# Fitting an antibody to the charges and leucines of acylphosphatase

This site on a bacterial acylphosphatase mixes charged side chains with exposed leucines, across a helix, a short loop and neighboring strands. A binder has to cover the greasy patches while replacing the hydrogen bonds that the polar groups would otherwise make with water.

The target: MQGAVLIEARRIRVTGRVQGVGFRYFSCEQARRQGLLGWVQNEPDGAVTGWLQGNTEAVQRMLLWLEQGPDAARVLLLEVETCELDPGLQGFDIRR

The starting antibody Fv: VH: EVQLVQSGAEVKKPGASVKVSCKASGYNSTFFKMYWVRQAPGQGLEWIGEINPQSSYTNFNEKFKSRATLTVDTSTSTAYLELSSLRSEDTAVYYCARGQGMAYWGQGTLVTVSS VL: DIQMTQSPSSLSASVGDRVTITCKASQNIRSFLAWFQQKPGKAPKGLIRSANSLQSGVPSRFSGSGSGTDFTLTISSLQPEDFATYYCQQSYSDPLTFGQGTKVEIK

In silico complex, binder last:
Amino acid sequence: MQGAVLIEARRIRVTGRVQGVGFRYFSCEQARRQGLLGWVQNEPDGAVTGWLQGNTEAVQRMLLWLEQGPDAARVLLLEVETCELDPGLQGFDIRR
Amino acid sequence: EVQLVQSGAEVKKPGASVKVSCKASGYNSTFFKMYWVRQAPGQGLEWIGEINPQSSYTNFNEKFKSRATLTVDTSTSTAYLELSSLRSEDTAVYYCARGQGMAYWGQGTLVTVSS
Amino acid sequence: DIQMTQSPSSLSASVGDRVTITCKASQNIRSFLAWFQQKPGKAPKGLIRSANSLQSGVPSRFSGSGSGTDFTLTISSLQPEDFATYYCQQSYSDPLTFGQGTKVEIK
């Protein structure tokens, strides 16, 4: 059931003062530093959504960072959903 | 699991400074912003400011900006509030708080400023 | 600054009562609202964040609702340990501001 490295995918939704504060930019930087695949995207309602895919330790570090976000952000809620792997991902990008 | 333990009560004269410490324990205690809030006797809550320990970025209530200094010593997981040029109206319990929505609070530090 | 106005300032209630406290913001704060409980001589404790999300370990009898300018904290069946002062707080705009508090007392 397990290996030396576990790979997982998570869908995220971040609610709060998270648009117009560099959230996508710094999230993308953080995710790339962690070696993650996926994306982040602004939503019309003011939220940021995204996809995190990679080894479990890297995903966990990224989720911890997302609880706070960059300096100018105020994260009120981080929602996380376990997802099936997306084999089509090639890097980590800002969408929209 | 987050515990915030603050330094003990202080008595100061007007014009002096006070430095309140807040030691955080628990996992990842050096990642999260620390908030500072005060409560004058019999009064409501007033936000002083916040610090991001990762970057040392600070954000202040304008009311305190000229007199307050927020710092963090990441090696000891301890945050500090220094408030200078104290006045009698600065008499209050000073709290540190942490977490989304300020979920977790220290026990408070009473600072009394009396002439 | 965004003013947060709570109603009522105080109320008396019996164990088992349904208690409702309101909080009104002076401008639209979307859902950037938290609720806190403070017992005499103690630090505040977070109850609710983002208007309606319970903090960890908070009993399900507490609930929050509202968005924009009008928010409500409800205690569905008041317990002896719920007699305290309750504060709302907005985090939409700096400075972060609190309501003046609502004291819930034993009838």

Nothing here is measured in a lab: all structures and outcomes are computed predictions. Numbering runs sequentially along each chain. Residues marked heavy or light belong to the antibody, and the rest to the target. Each mutant is built on the best design so far, called the reference.

## Heavy CDR1 and the helix

Heavy Asn28Phe replaces a small amide resting against Leu64. The antibody's predicted affinity rises, and this mutant becomes the reference. The ring finds no steady contact in this model, though heavy Gln100 now leans on Glu67 and light Ser31 on Leu76. Some polar contacts disappear too, so the interface offers no simple explanation.

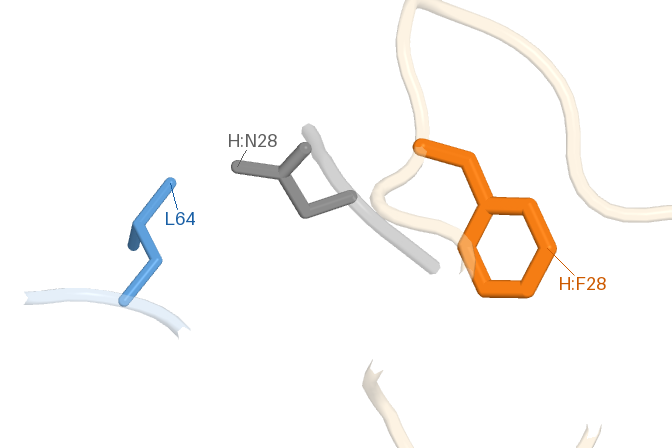
Heavy Asn28Phe near Leu64, with the old side chain gray, the new one orange and target residues blue. Each close-up shows one of several predicted models, with close polar atoms joined by dashes; only those that persist from model to model count as bonds in the text.

Heavy Phe32Tyr + Asn59Tyr changes a ring that grazes Leu64 and Gln68, and an amide that brushes Arg74. The mutant is likely a far poorer binder than the reference. It has no reliable modelled pose, so the cost cannot be assigned to either tyrosine.

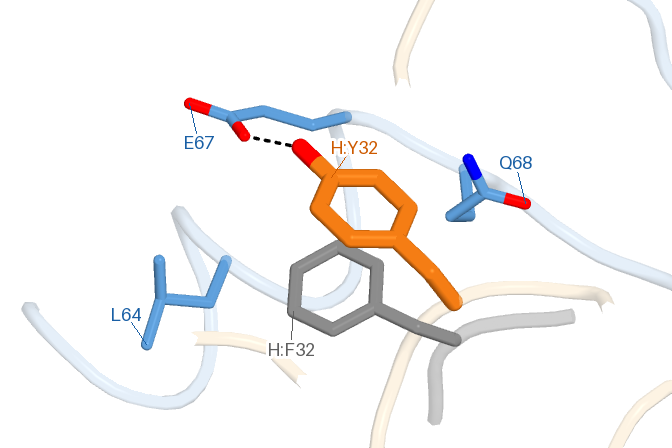
Heavy Phe32Tyr with Leu64, Glu67 and Gln68.

Next is heavy Phe31Leu + Lys33Arg + Gln100Asn. Heavy Phe31 lies against Trp65 and bonds to Gln68 through its backbone, heavy Lys33 hydrogen-bonds to Gln68 and the Asp71 backbone, and heavy Gln100 to the Glu67 backbone. The antibody ends up binding better in the prediction, and all three edits carry forward.

Heavy Leu31 has no steady partner, but heavy Arg33 reaches the backbone of Gln68, Pro70, Asp71 and Ala73. Heavy Asn100 bonds to Glu67 and the Val75 backbone, while light Arg49 gains a salt bridge to Glu67. Arginine's multiple hydrogen-bond donors plausibly suit the loop's carbonyls, although no edit is tested alone.

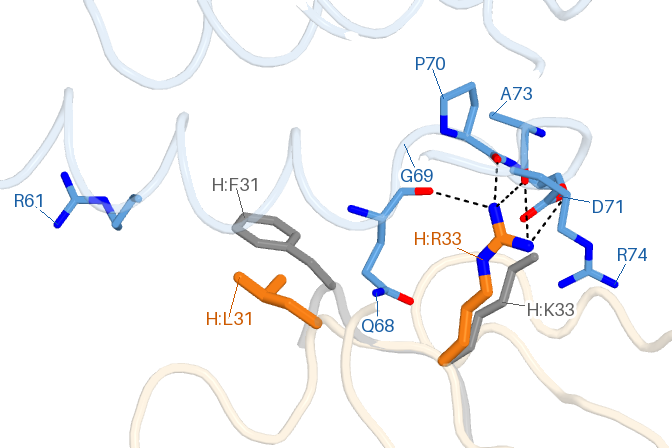
Heavy Lys33Arg and Phe31Leu with Arg61 and the stretch from Gln68 to Arg74.

Heavy Phe32Gln comes with light Ser31Ala + Ser91Tyr. Heavy Phe32 sits against Leu64 and Gln68; both serines skim Leu76, and light Ser91 also Arg74. The edits leave the antibody no more or less sticky in the model, and the reference stands. Heavy Gln32 keeps the ring's contacts and bonds to Glu67, light Ala31 meets Leu76, and light Tyr91 makes only glancing contact. Heavy Asn100 loses a bond to Glu67, so gains and losses may cancel.

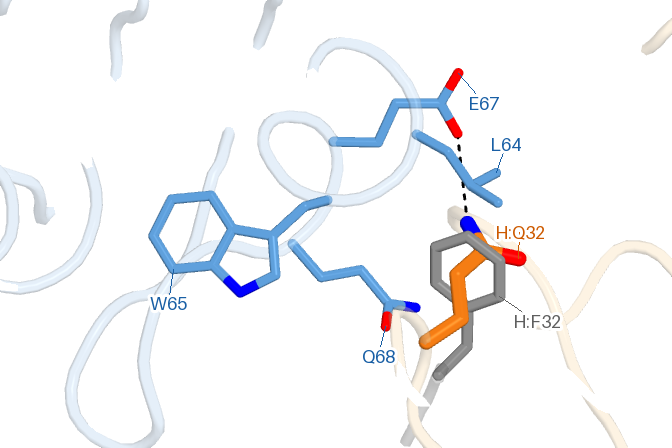
Heavy Phe32Gln with Leu64, Trp65, Glu67 and Gln68.

Heavy Phe32Ser + Ser55Ala shrinks that same ring and removes a hydroxyl bonded to Asp71. With these edits, the predicted complex seems far more loosely bound, and no trustworthy pose emerges. Serine may be too short to cover Leu64, and alanine's side chain cannot hydrogen-bond; either could matter.

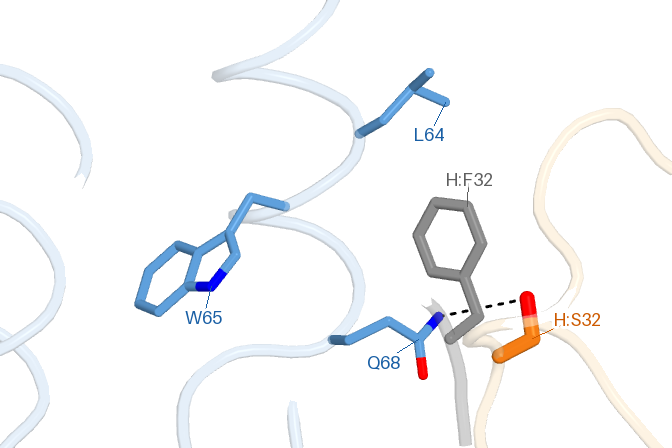
Heavy Phe32Ser with Leu64, Trp65 and Gln68.

## Heavy CDR3 and the helix's flanks

Heavy Gly99Val adds a side chain where glycine just brushes Gln68. Predicted affinity holds steady, so glycine stays. Valine also only brushes Gln68, suggesting that there is room here but little to grip.

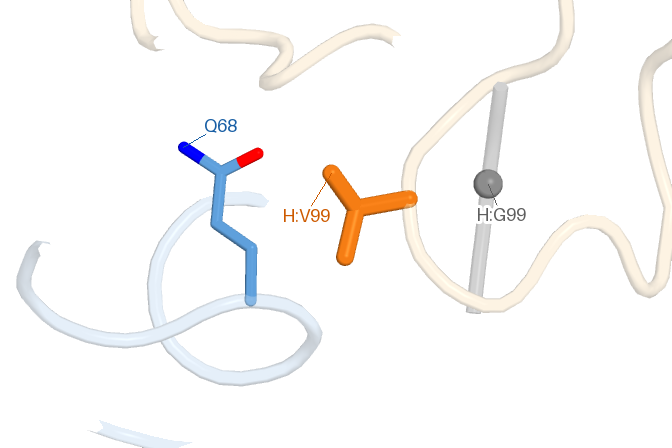
Heavy Gly99Val beside Gln68.

Heavy Asn100Trp joins light Phe32Met + Ser91Tyr. Heavy Asn100 bonds to Glu67 and Val75, light Phe32 covers Gly16, Arg17 and Leu76, and light Ser91 skims Arg74 and Leu76. This is likely a much weaker binder than the reference.

The tryptophan spreads over Glu67, Val75, Leu77 and Leu78, but the light Arg49 salt bridge and the contacts of light Ser50 with Leu76 and Leu77 vanish. The methionine touches Arg74 and Leu76, leaving Gly16 and Arg17. Light Tyr91, still peripheral, was tolerated earlier, so an oversized indole or the missing light-chain ring seems the likelier cause.

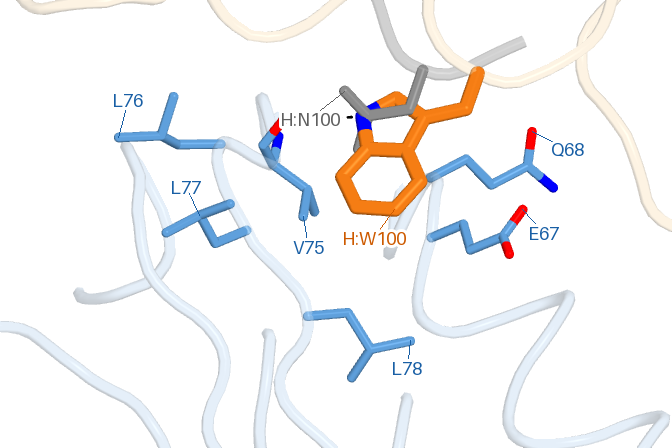
Heavy Asn100Trp with Glu67, Gln68 and Val75 through Leu78.

Heavy Phe28Trp enlarges a ring that, in the current reference, rests on Arg61 and Leu64. The antibody is predicted to bind about as well as before, and phenylalanine stays. Tryptophan touches the same residues, so its extra surface apparently goes unused.

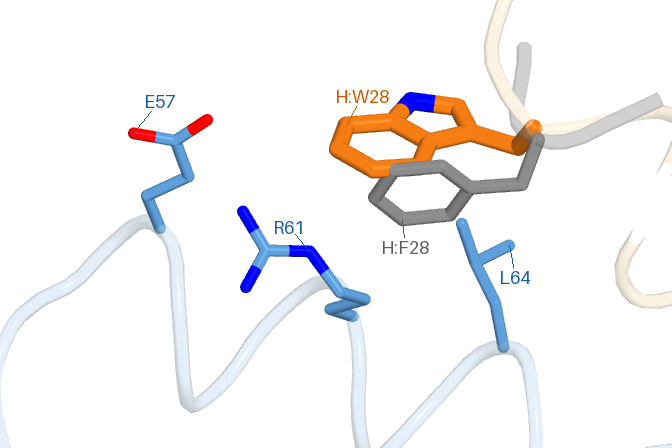
Heavy Phe28Trp with Glu57, Arg61 and Leu64.

## Around Glu67 and the Asp71 loop

Heavy Ser55Ala and light Arg49His alter the partners of two acids: the serine bonds to Asp71, and the arginine pairs with Glu67. The edits make the antibody far less sticky in the model, with no credible pose. Histidine is shorter than arginine and mostly neutral. Still, both mutants carrying heavy Ala55 fare badly, which casts suspicion on the lost hydroxyl without isolating it.

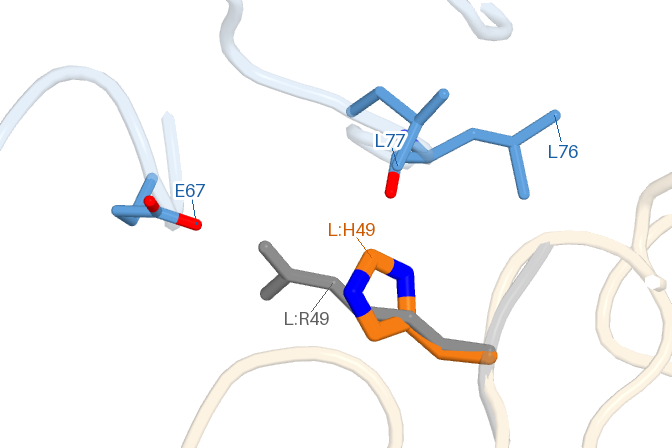
Light Arg49His overlaid on the reference pose, with Glu67, Leu76 and Leu77.

In heavy Tyr27His + Arg33Thr + Asn52Tyr, the outgoing tyrosine has no steady contact, the arginine holds the loop backbone, and the asparagine bonds to Asp71. The complex is predicted to be much more loosely bound and cannot be placed with confidence. Threonine lacks arginine's reach and tyrosine is far bulkier than asparagine, so the loop may lose two partners at once.

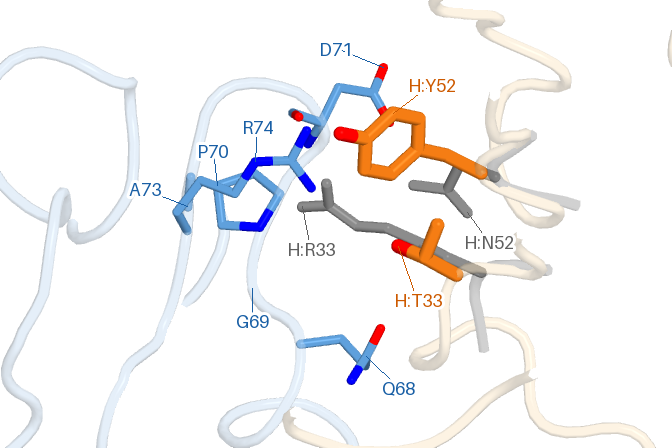
Heavy Arg33Thr and Asn52Tyr overlaid on the reference pose, with Gln68 through Asp71, Ala73 and Arg74.

Heavy Thr30Asp + Asn100Ile changes a threonine with no steady contact and the amide bonded to Glu67 and Val75. Predicted affinity rises, making this the new reference.

Heavy Asp30 forms a salt bridge with Arg61, and heavy Ile100 nestles against Glu67, Val75 and Leu76. The hydrogen bonds of heavy Asn100 and the light Arg49 salt bridge are gone, so neither seems essential. A new charge pair and a compact hydrophobe both make chemical sense here, but their shares are unknown.

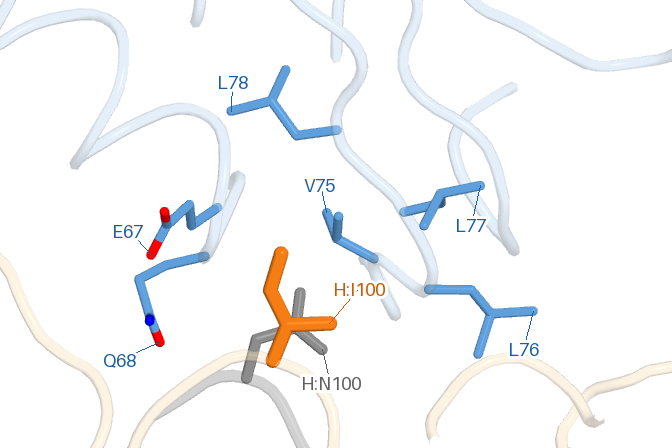
Heavy Asn100Ile with Glu67, Gln68 and Val75 through Leu78.

## The rim of the interface

Heavy Phe28Ala + Leu31Phe swaps out residues lying against Leu64 and Arg61, respectively. The mutant is likely on par with the reference and is not kept. Alanine still touches Leu64, while the restored heavy Phe31 bonds to Gln68 through its backbone. A ring at heavy position 28 seems dispensable in this setting.

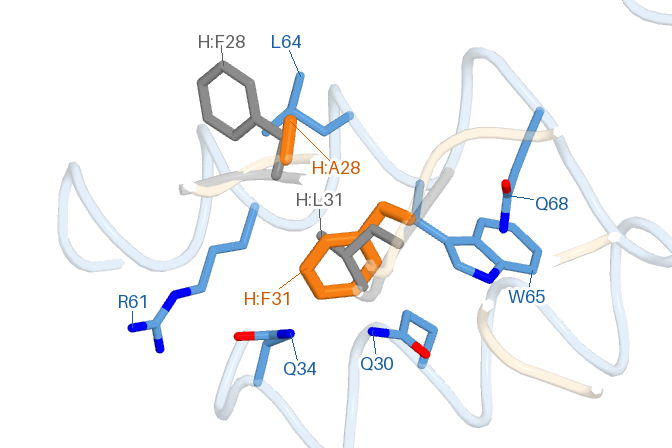
Heavy Leu31Phe and Phe28Ala with Arg61, Leu64, Trp65 and Gln68.

Light Ser53Leu replaces a small polar residue that grazes Leu77. The antibody ends up binding far worse in the prediction. The new leucine also just grazes Leu77, and although light Ser50 gains a bond to the Leu76 backbone, heavy Ile100 loses Val75 and Leu76. The added bulk may shift the antibody along the strand, sacrificing more central packing.

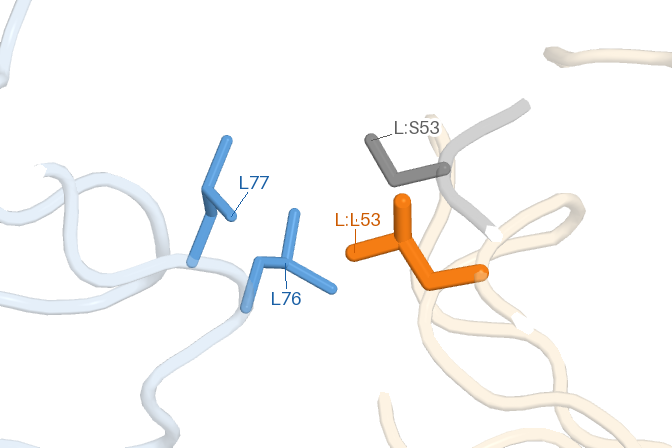
Light Ser53Leu with Leu76 and Leu77.

Heavy Tyr35Leu and light Asp94Glu both involve Arg74, which the tyrosine brushes and the aspartate holds in a salt bridge. Together they make the antibody less sticky in the model, so the reference stands. Glutamate reaches both Arg17 and Arg74, while leucine has no steady contact. The contacts do not explain the drop, though the tyrosine might support neighboring side chains.

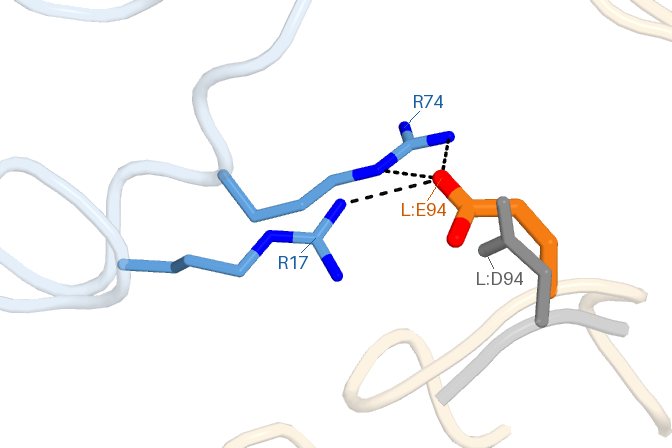
Light Asp94Glu with Arg17 and Arg74.

Heavy Phe28Pro and light Arg30Tyr replace the ring on Leu64 and an arginine that skims Gly16. The predicted complex seems just as tightly bound, and neither edit is kept. Proline meets Arg61 and Leu64, while tyrosine finds no steady partner, again suggesting latitude at heavy position 28.

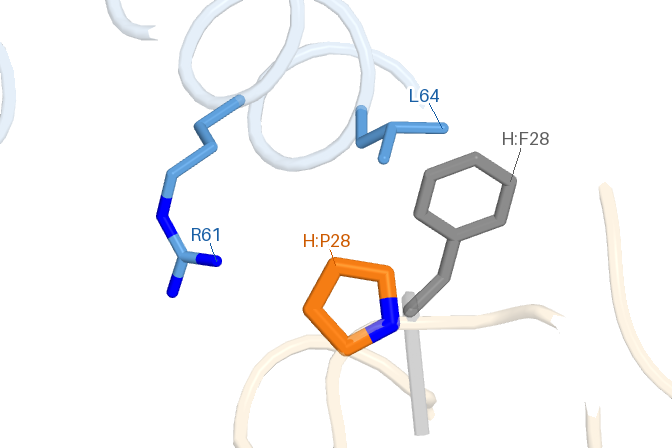
Heavy Phe28Pro with Arg61 and Leu64.

## What this target wants

The best design carries heavy Asn28Phe + Thr30Asp + Phe31Leu + Lys33Arg + Gln100Ile and the original light chain. It has a confidently modelled interface and is predicted to bind far better than the starting antibody.

Its sequence: VH: EVQLVQSGAEVKKPGASVKVSCKASGYFSDLFRMYWVRQAPGQGLEWIGEINPQSSYTNFNEKFKSRATLTVDTSTSTAYLELSSLRSEDTAVYYCARGIGMAYWGQGTLVTVSS VL: DIQMTQSPSSLSASVGDRVTITCKASQNIRSFLAWFQQKPGKAPKGLIRSANSLQSGVPSRFSGSGSGTDFTLTISSLQPEDFATYYCQQSYSDPLTFGQGTKVEIK

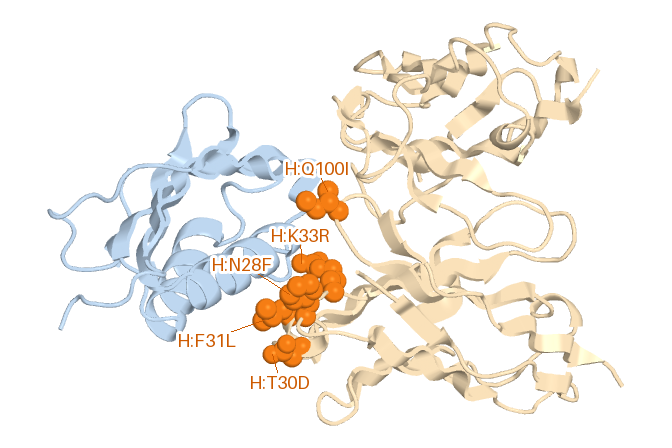
The final complex, with the target pale blue, the antibody pale orange and side chains that differ from the start as orange spheres.

The predictions favor hydrogen-bond donors around the Asp71 loop: heavy Arg33 for its backbone, with heavy Asn52 and Ser55 for Asp71. They favor acids opposite the arginines, with heavy Asp30 facing Arg61, and heavy Glu50 and light Asp94 facing Arg74.

For packing, they favor a medium-sized hydrophobe at heavy 100 against Val75 and Leu76, a ring at light 32 over Gly16, Arg17 and Leu76, and phenylalanine or glutamine at heavy 32 against Leu64. Heavy 28 accepts varied shapes, though phenylalanine outperforms the original asparagine.

The clearest edit to avoid is leucine at light 53. With less certainty, since these edits come in combinations, the predictions also discourage stripping the loop's polar partners, putting serine or tyrosine at heavy 32, and placing tryptophan at heavy 100.